# Designing a minibinder for a Saganbacteria polyketide cyclase

This site on a polyketide cyclase from Saganbacteria presents bulky aromatic and aliphatic side chains, many on helices, beside strands bearing arginine and lysine. A binder has to cover a greasy, uneven surface while accommodating the charged groups next to it.

Target sequence: MIEVKESIVIKTTPEKIWNFLISLHQKDTYKKWHQKDHIILKILKGNGVDIGSIFYAEEYIGKRILRLKYKLVKAEYPFYLEYKPIFPSSIFANGMGSFKMEPIDNLHTKFIAYIKVGLKPKIFDWLWCKIITVFFKEEDLVKHVKEEGESIRKILENQE

Starting minibinder, 86 residues: DKELMAIYREIVKIFKLMAKAVLTKASPKTYEKIIKKTEKLIARIKKANPKGPDYIHKADFAKAQLVVAKQFLEEAKARVASGENN

A model of the two together, with the target as the first chain:
């Protein structure tokens, strides 16, 4: 199982983080979020804010382009968004990705990005992890997620 | 898309074959068969649409399956050599 959890405190409200996250498909917002790694994000089905919305994304993780389809499966405004990957995980994976916005005080929010990728049973999880790490490194994913947190903080703290 | 679904099913089949081979400590011949299947799959993906994003993603996974299958073949050969020395 591959599991990445990174957090950052942002001088903003949960609502502003939420509004940024649901607007990623608009214009160049996805690319602005991570200028080096993000390539494109599209809505394939739904409106991008309702449960069942399907997204397609292309992004670098290290030297490789990762191409993902994923579905919004939980949305608890303004605090929580949860997505499930469609491939490679639809029948094998106990995978998910989530964003959590935890208020600290009136001016500060803890932004938590979480990614879990794995399979059941244990032999499938072990083999899958052995295969996937041939073409991407876990440390590159951790770096990518940290950089996303730093970038969203800069973007939102510069807004008035 | 019927071809993408067929490619996906073959990826899954090869994955399950590899998992079974590992659990049963399969012979080198078993891994050679898995390697041949994986090479055919990679060629199939290239023929179908070498530049399409969904096909590139599946090709990357299949190529990684091939790398791991070759590693398992060498481990299986080592097991046979060790057993022959006993």
């Amino acid at each position: 199982m591959i599991e990445v959890k990174e957090s950052i405190v942002i001088k903003t409200t949960p609502e502003k983080i939420w509004n940024f996250l649901i607007s990623l498909h608009q214009k160049d917002t996805y690319k602005k979020w991570h200028q080096k790694d993000h390539i494109i994000l599209k809505i394939l089905k739904g409106n991008g804010v309702d449960i069942g919305s399907i997204f397609y994304a292309e992004e670098y993780i290290g030297k490789r382009i990762l191409r993902l389809k994923y579905k919004l499966v939980k949305a608890e405004y303004p605090f929580y968004l949860e997505y499930k990957p469609i491939f490679p995980s639809s029948i094998f994976a106990n995978g998910m990705g989530s964003f959590k916005m935890e208020p600290i005080d009136n001016l500060h929010t803890k932004f938590i990005a979480y990614i879990k990728v794995g399979l059941k049973p244990k032999i499938f999880d072990w083999l899958w992890c052995k295969i996937i790490t041939v073409f991407f490194k876990e440390e590159d994913l951790v770096k990518h997620v940290k950089e996303e947190g730093e970038s969203i903080r800069k973007i939102l703290e510069n807004q008035e | 898309d019927k071809e993408l679904m067929a490619i996906y099913r073959e990826i899954v089949k090869i994955f399950k074959l590899m998992a079974k081979a590992v659990l049963t400590k399969a012979s080198p011949k078993t891994y050679e068969k898995i390697i041949k299947k994986t090479e055919k799959l990679i060629a199939r993906i290239k023929k179908a649409n070498p530049k399409g994003p969904d096909y590139i993603h599946k090709a990357d996974f299949a190529k990684a399956q091939l790398v791991v299958a070759k590693q398992f073949l060498e481990e299986a050969k080592a097991r046979v050599a060790s057993g022959e020395n006993n």

All structures and binding effects here are computational predictions, with no experimental measurements behind them. The binder meets the target through its helices 1 and 3. Each mutant is made from, and compared with, the best design so far, and its mutations carry forward only where stated.

## 1. Val68Asn and Phe72Lys

In binder helix 3, Val68 rests on target Lys130 and Ile131, and Phe72 on Trp126, Leu127 and Lys130. The mutant is predicted to bind far more weakly. It cannot be placed reliably on the target. Polar groups probably suit this greasy patch poorly, though neither mutation is tested alone.

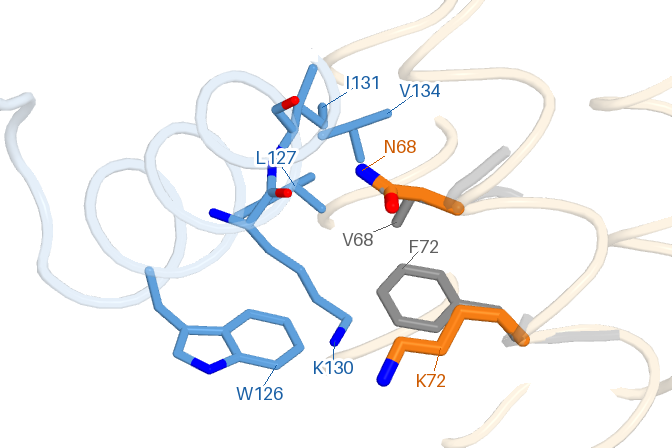
Val68Asn and Phe72Lys overlaid on the earlier pose near target Trp126, Lys130 and Ile131, with old side chains gray, new ones orange and target residues blue. The close-ups each come from a single predicted structure, whose polar contacts are dashed; the text follows the consensus of the predictions, so the two can differ.

## 2. Leu23Tyr and Ala64Glu

Leu23 in helix 1 touches target Ile123, while Ala64 in helix 3 sits against target Ile131, Val134 and Phe135. The pair is predicted to impair binding severely. No dependable binding geometry emerges. Burying glutamate among nonpolar residues is a plausible cost, but the tyrosine may contribute.

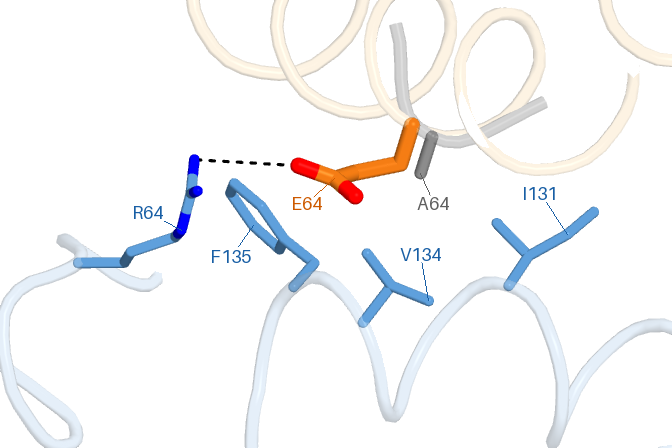
Ala64Glu with target Arg64, Ile131, Val134 and Phe135.

## 3. Phe15Val and Pro53Ala

Phe15 in helix 1 nestles among target Leu119, Phe124, Leu127, Trp128 and Ile131. Pro53 in helix 3 grazes target Tyr56, Glu58 and Arg67. These mutations are predicted to destabilize the complex. Val15 reaches only Leu127, which binder Met18 no longer touches, and Ala53 stays peripheral. Lost hydrophobic packing is the likely cause.

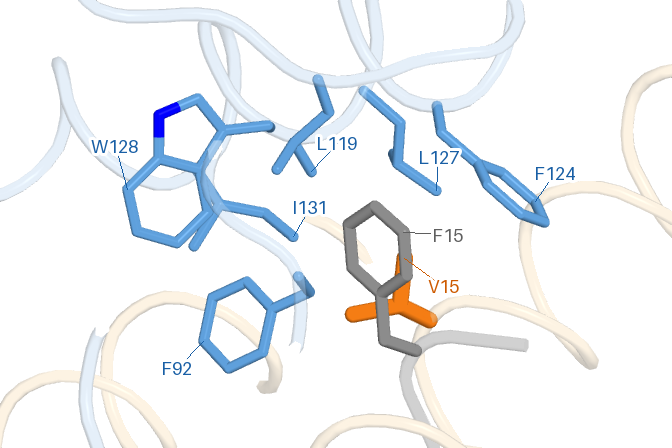
Phe15Val among target Leu119, Phe124, Leu127 and Trp128.

## 4. Val12Tyr and Phe15Leu

Val12 in helix 1 has no lasting target contact, while Phe15 occupies the hydrophobic cluster. Predicted binding is essentially unchanged. Leu15 keeps only target Leu127, but binder Tyr12 and Lys16 now meet target Phe124, perhaps making up for the missing ring.

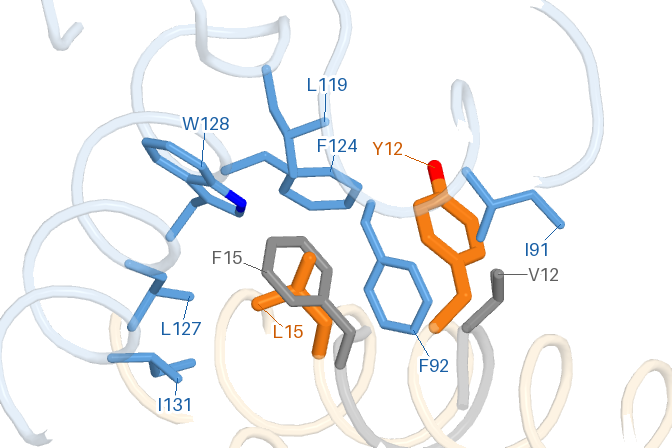
Phe15Leu and Val12Tyr with target Phe92, Phe124 and Leu127.

## 5. Pro53Phe

Pro53 only brushes target Tyr56, Glu58 and Arg67. With phenylalanine here, the design is predicted to bind more tightly and becomes the best design so far. Phe53 lies against target Ile65, while binder Met5 and Phe61 pick up target Phe87 and Phe92, respectively. The ring probably buries more nonpolar surface.

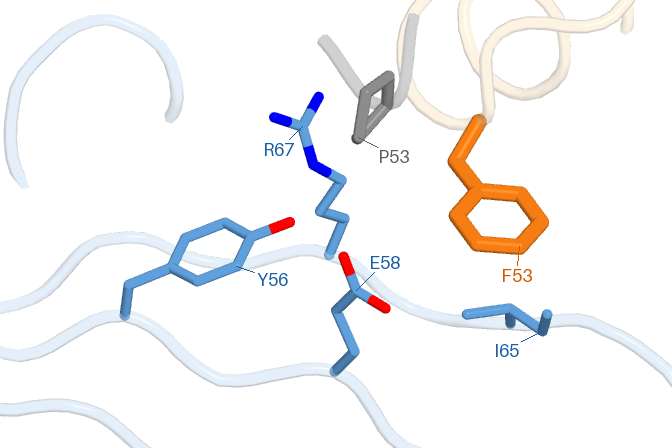
Pro53Phe with target Tyr56, Glu58, Ile65 and Arg67.

## 6. Phe53Pro and Lys58Leu

Phe53 touches target Ile65, and Lys58 in helix 3 has no regular partner on the target. The prediction shows little change in binding. Pro53 meets target Tyr56, Leu58 covers target Pro88 and Ile91, and binder Asp54 pairs with target Lys69. These gains may offset the loss of the ring.

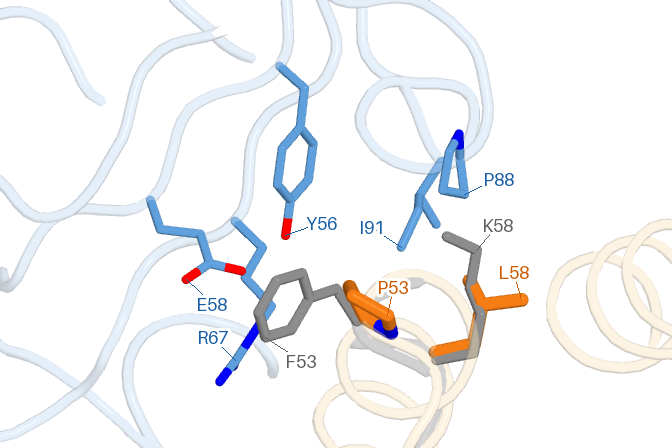
Phe53Pro and Lys58Leu near target Tyr56, Pro88 and Ile91, with the old binder overlaid on the new pose.

## 7. Ile11Asp and Asp54Glu

Ile11 in helix 1 contacts target Phe92, and Asp54 in helix 3 forms a salt bridge with target Arg67. Binding is predicted to stay about level. Asp11 leaves the interface, Glu54 leans on target Pro88, and binder Phe61 loses Phe92. The former contacts appear dispensable in this setting.

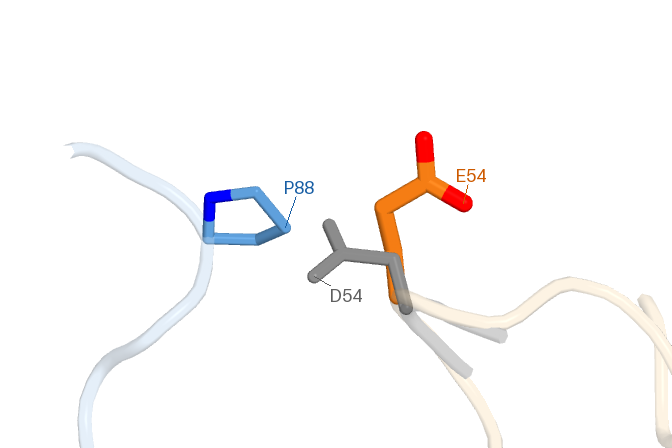
Asp54Glu beside target Pro88, with the old binder overlaid on the new pose.

## 8. Phe53Glu and Asp60Tyr

Phe53 rests on target Ile65, while Asp60 in helix 3 pairs with target Arg64 and touches Phe135. This combination is predicted to impair binding. Glu53 forms a salt bridge with target Lys42. Tyr60 contacts target Leu66, Arg67 and Phe135 and hydrogen-bonds to the Arg67 backbone. Binder Met5, Phe61 and Ala64 each lose hydrophobic packing, which may outweigh the gains.

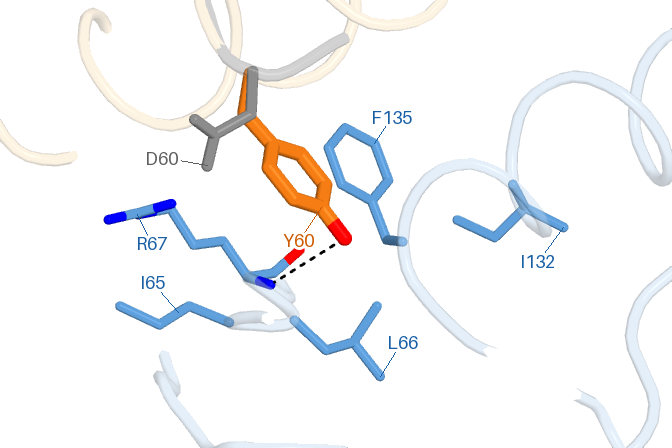
Asp60Tyr near target Leu66, Arg67 and Phe135, with the old binder overlaid on the new pose.

## 9. Phe53His and Ala64Leu

Phe53 meets target Ile65, and Ala64 faces target Ile131, Val134 and Phe135. The mutations are predicted to destabilize the complex greatly. His53 shifts to target Tyr56. Leu64 keeps alanine's neighbors, but binder Asp60 loses target Arg64 and Phe135, and binder Gln65 loses Ile131. Leucine may wedge the helices apart, although its effect is not isolated.

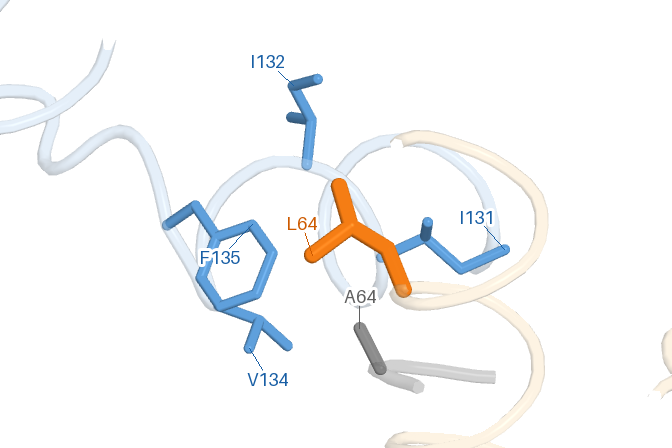
Ala64Leu with target Ile131, Val134 and Phe135.

## 10. His57Asn

His57 in helix 3 lies against target Ile65 and Arg67 and hydrogen-bonds to the Ile65 backbone. The mutant is predicted to bind about as tightly. Asn57 bonds to the Arg67 backbone instead, apparently an even trade.

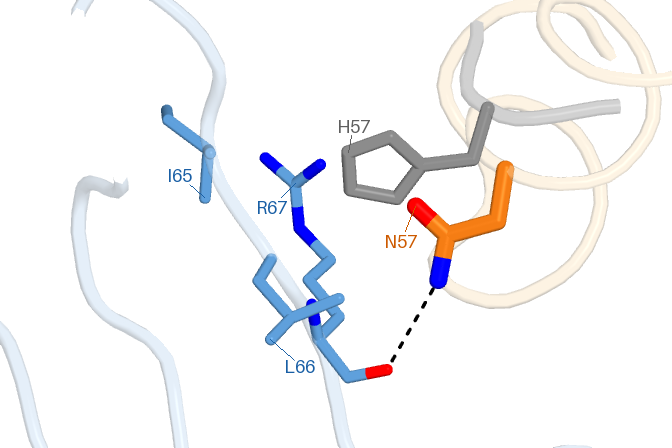
His57Asn with target Ile65, Leu66 and Arg67.

## 11. Met5Ser and Phe15Trp

Met5 in helix 1 touches target Phe87, and Phe15 fills its cluster, here including target Phe92. Much weaker binding is predicted. Ser5 has no lasting contact, and Trp15 loses target Phe124 and Ile131. The larger ring may fit poorly, and losing methionine may add to the cost.

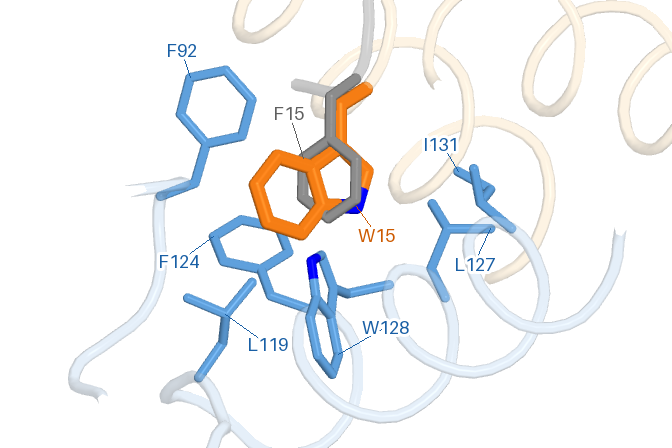
Phe15Trp among target Phe92, Phe124, Trp128 and Ile131.

## 12. Ala64Gly

The methyl group of Ala64 contacts target Ile131, Val134 and Phe135. Removing it leaves predicted binding much the same. Gly64 only skims those residues, and binder Phe53 gains target Pro88. The methyl seems unnecessary.

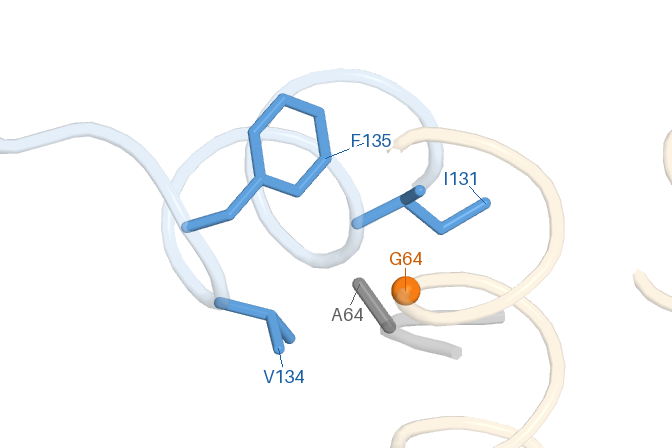
Ala64Gly facing target Ile131, Val134 and Phe135.

## 13. His57Asn and Ala64Gly

His57 contacts target Ile65 and Arg67, and Ala64 meets target Ile131, Val134 and Phe135. Together the mutations are predicted to improve binding, and both join Phe53 in the best design so far. Asn57 bonds to the Arg67 backbone and Gly64 makes light contact, as each does alone without benefit. Glycine might let the helix settle to suit that bond, but the contacts do not explain the gain.

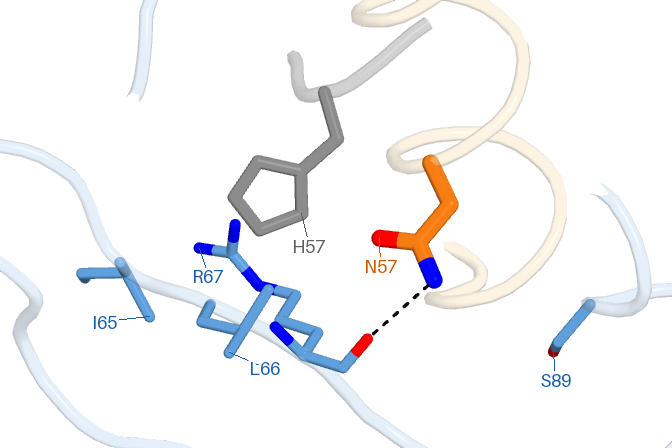
His57Asn with target Ile65, Arg67 and Ser89.

## 14. Phe53Pro and Phe72Leu

Phe53 now lies on target Tyr56 and Lys69, and Phe72 on target Trp126, Leu127 and Lys130. The complex is predicted to be about as stable. Pro53 keeps Tyr56, while Leu72 scarcely reaches Trp126. Added packing by binder Val12, Phe15 and Val22 may compensate.

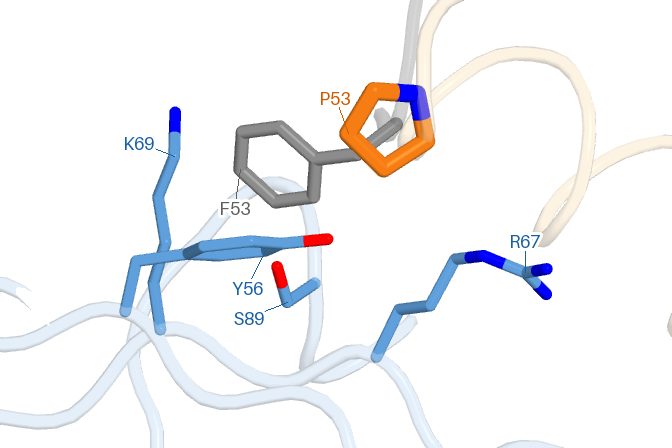
Phe53Pro with target Tyr56, Arg67 and Lys69.

## 15. Ala43Lys and Lys58Leu

Ala43 in helix 2 has no persistent target contact, whereas Lys58 now hydrogen-bonds to the backbone of target Pro88. No clear change in binding is predicted. Lys43 stays out of the interface, and Leu58 touches target Ile91, seemingly exchanging a hydrogen bond for comparable packing.

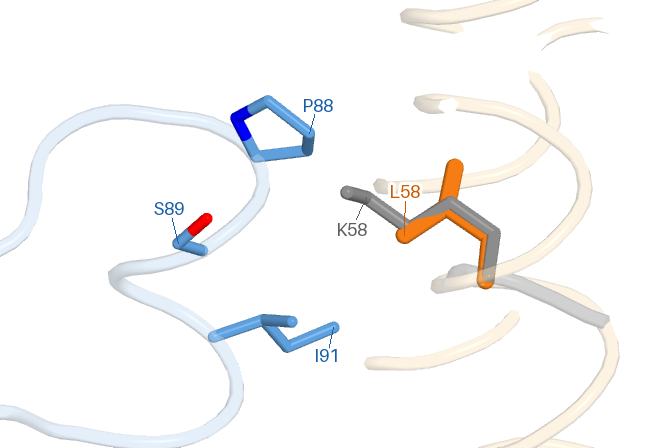
Lys58Leu with target Pro88, Ser89 and Ile91.

## 16. Phe53Pro and Lys58Ala

Phe53 contacts target Tyr56 and Lys69, and Lys58 bonds to the target's Pro88 backbone. The pair is predicted to stabilize the complex, and both mutations carry forward. Pro53 keeps Tyr56, and Ala58 has no lasting contact. Binder Tyr8 gains target Pro88 and Phe92, and binder Asp54 also meets Pro88. Removing the long lysine may let its neighbors approach, though neither mutation can be credited alone.

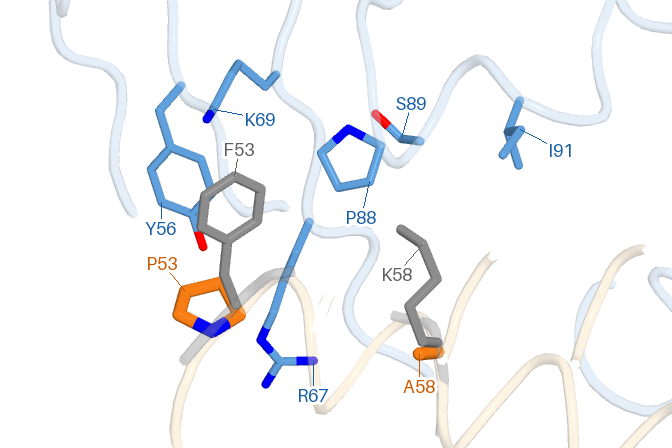
Phe53Pro and Lys58Ala with target Tyr56, Lys69 and Pro88.

## 17. Phe61Tyr and Val68His

Phe61 in helix 3 sits among target Phe92, Trp128, Ile131 and Ile132, and Val68 against target Lys130 and Ile131. This mutant is predicted to bind far more weakly. The binder adopts a different pose. Tyr61 contacts target Tyr56, Arg67 and Pro88 and hydrogen-bonds to Ser89 and the Lys69 backbone. His68 meets target Arg64 and bonds to the Ile65 backbone. The original hydrophobic surface probably offers these polar groups no suitable partners.

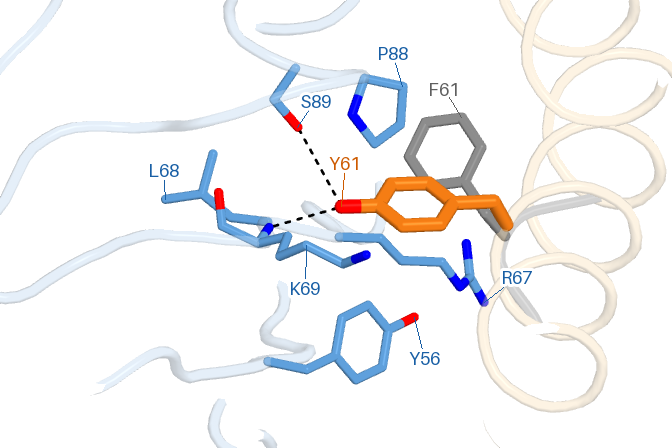
Phe61Tyr near target Tyr56, Lys69 and Ser89, with the old binder overlaid on the new pose.

## What the target wants from a binder

Mutant 16 is the best overall and is predicted to bind far more tightly than the start. It carries His57Asn, Lys58Ala and Ala64Gly, with position 53 back at proline.

Final sequence: DKELMAIYREIVKIFKLMAKAVLTKASPKTYEKIIKKTEKLIARIKKANPKGPDYINAADFAKGQLVVAKQFLEEAKARVASGENN

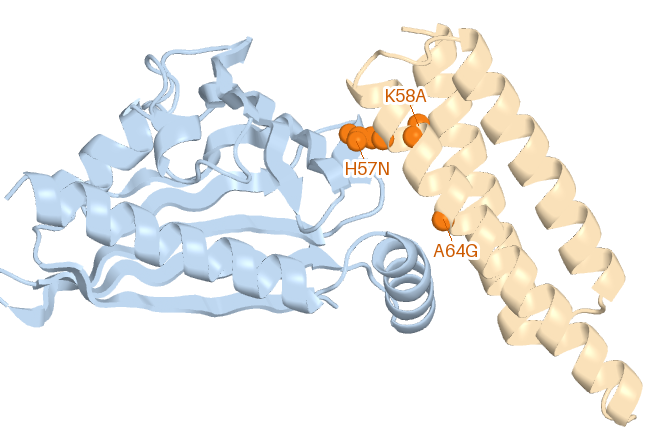
The final complex, with the target pale blue, the binder pale orange and side chains that differ from the start as orange spheres.

The predictions favor a nonpolar face built around binder Phe15, Phe61 and Val68, covering the target helix around Leu127, Trp128 and Ile131. Binder Met5, Tyr8 and Ile11 extend it over target Phe87 to Phe92. They also favor Asn57, bonded to the target's Arg67 backbone, in combination with Gly64. At position 53, phenylalanine helps in the starting design, while proline does well later alongside Ala58.

Binder positions 11, 54 and 72 tolerate the changes tried. The predictions argue against bulk or charge at 64, polar groups at 61 and 68, and resizing Phe15 without compensating packing nearby, although each of these warnings rests on paired mutations.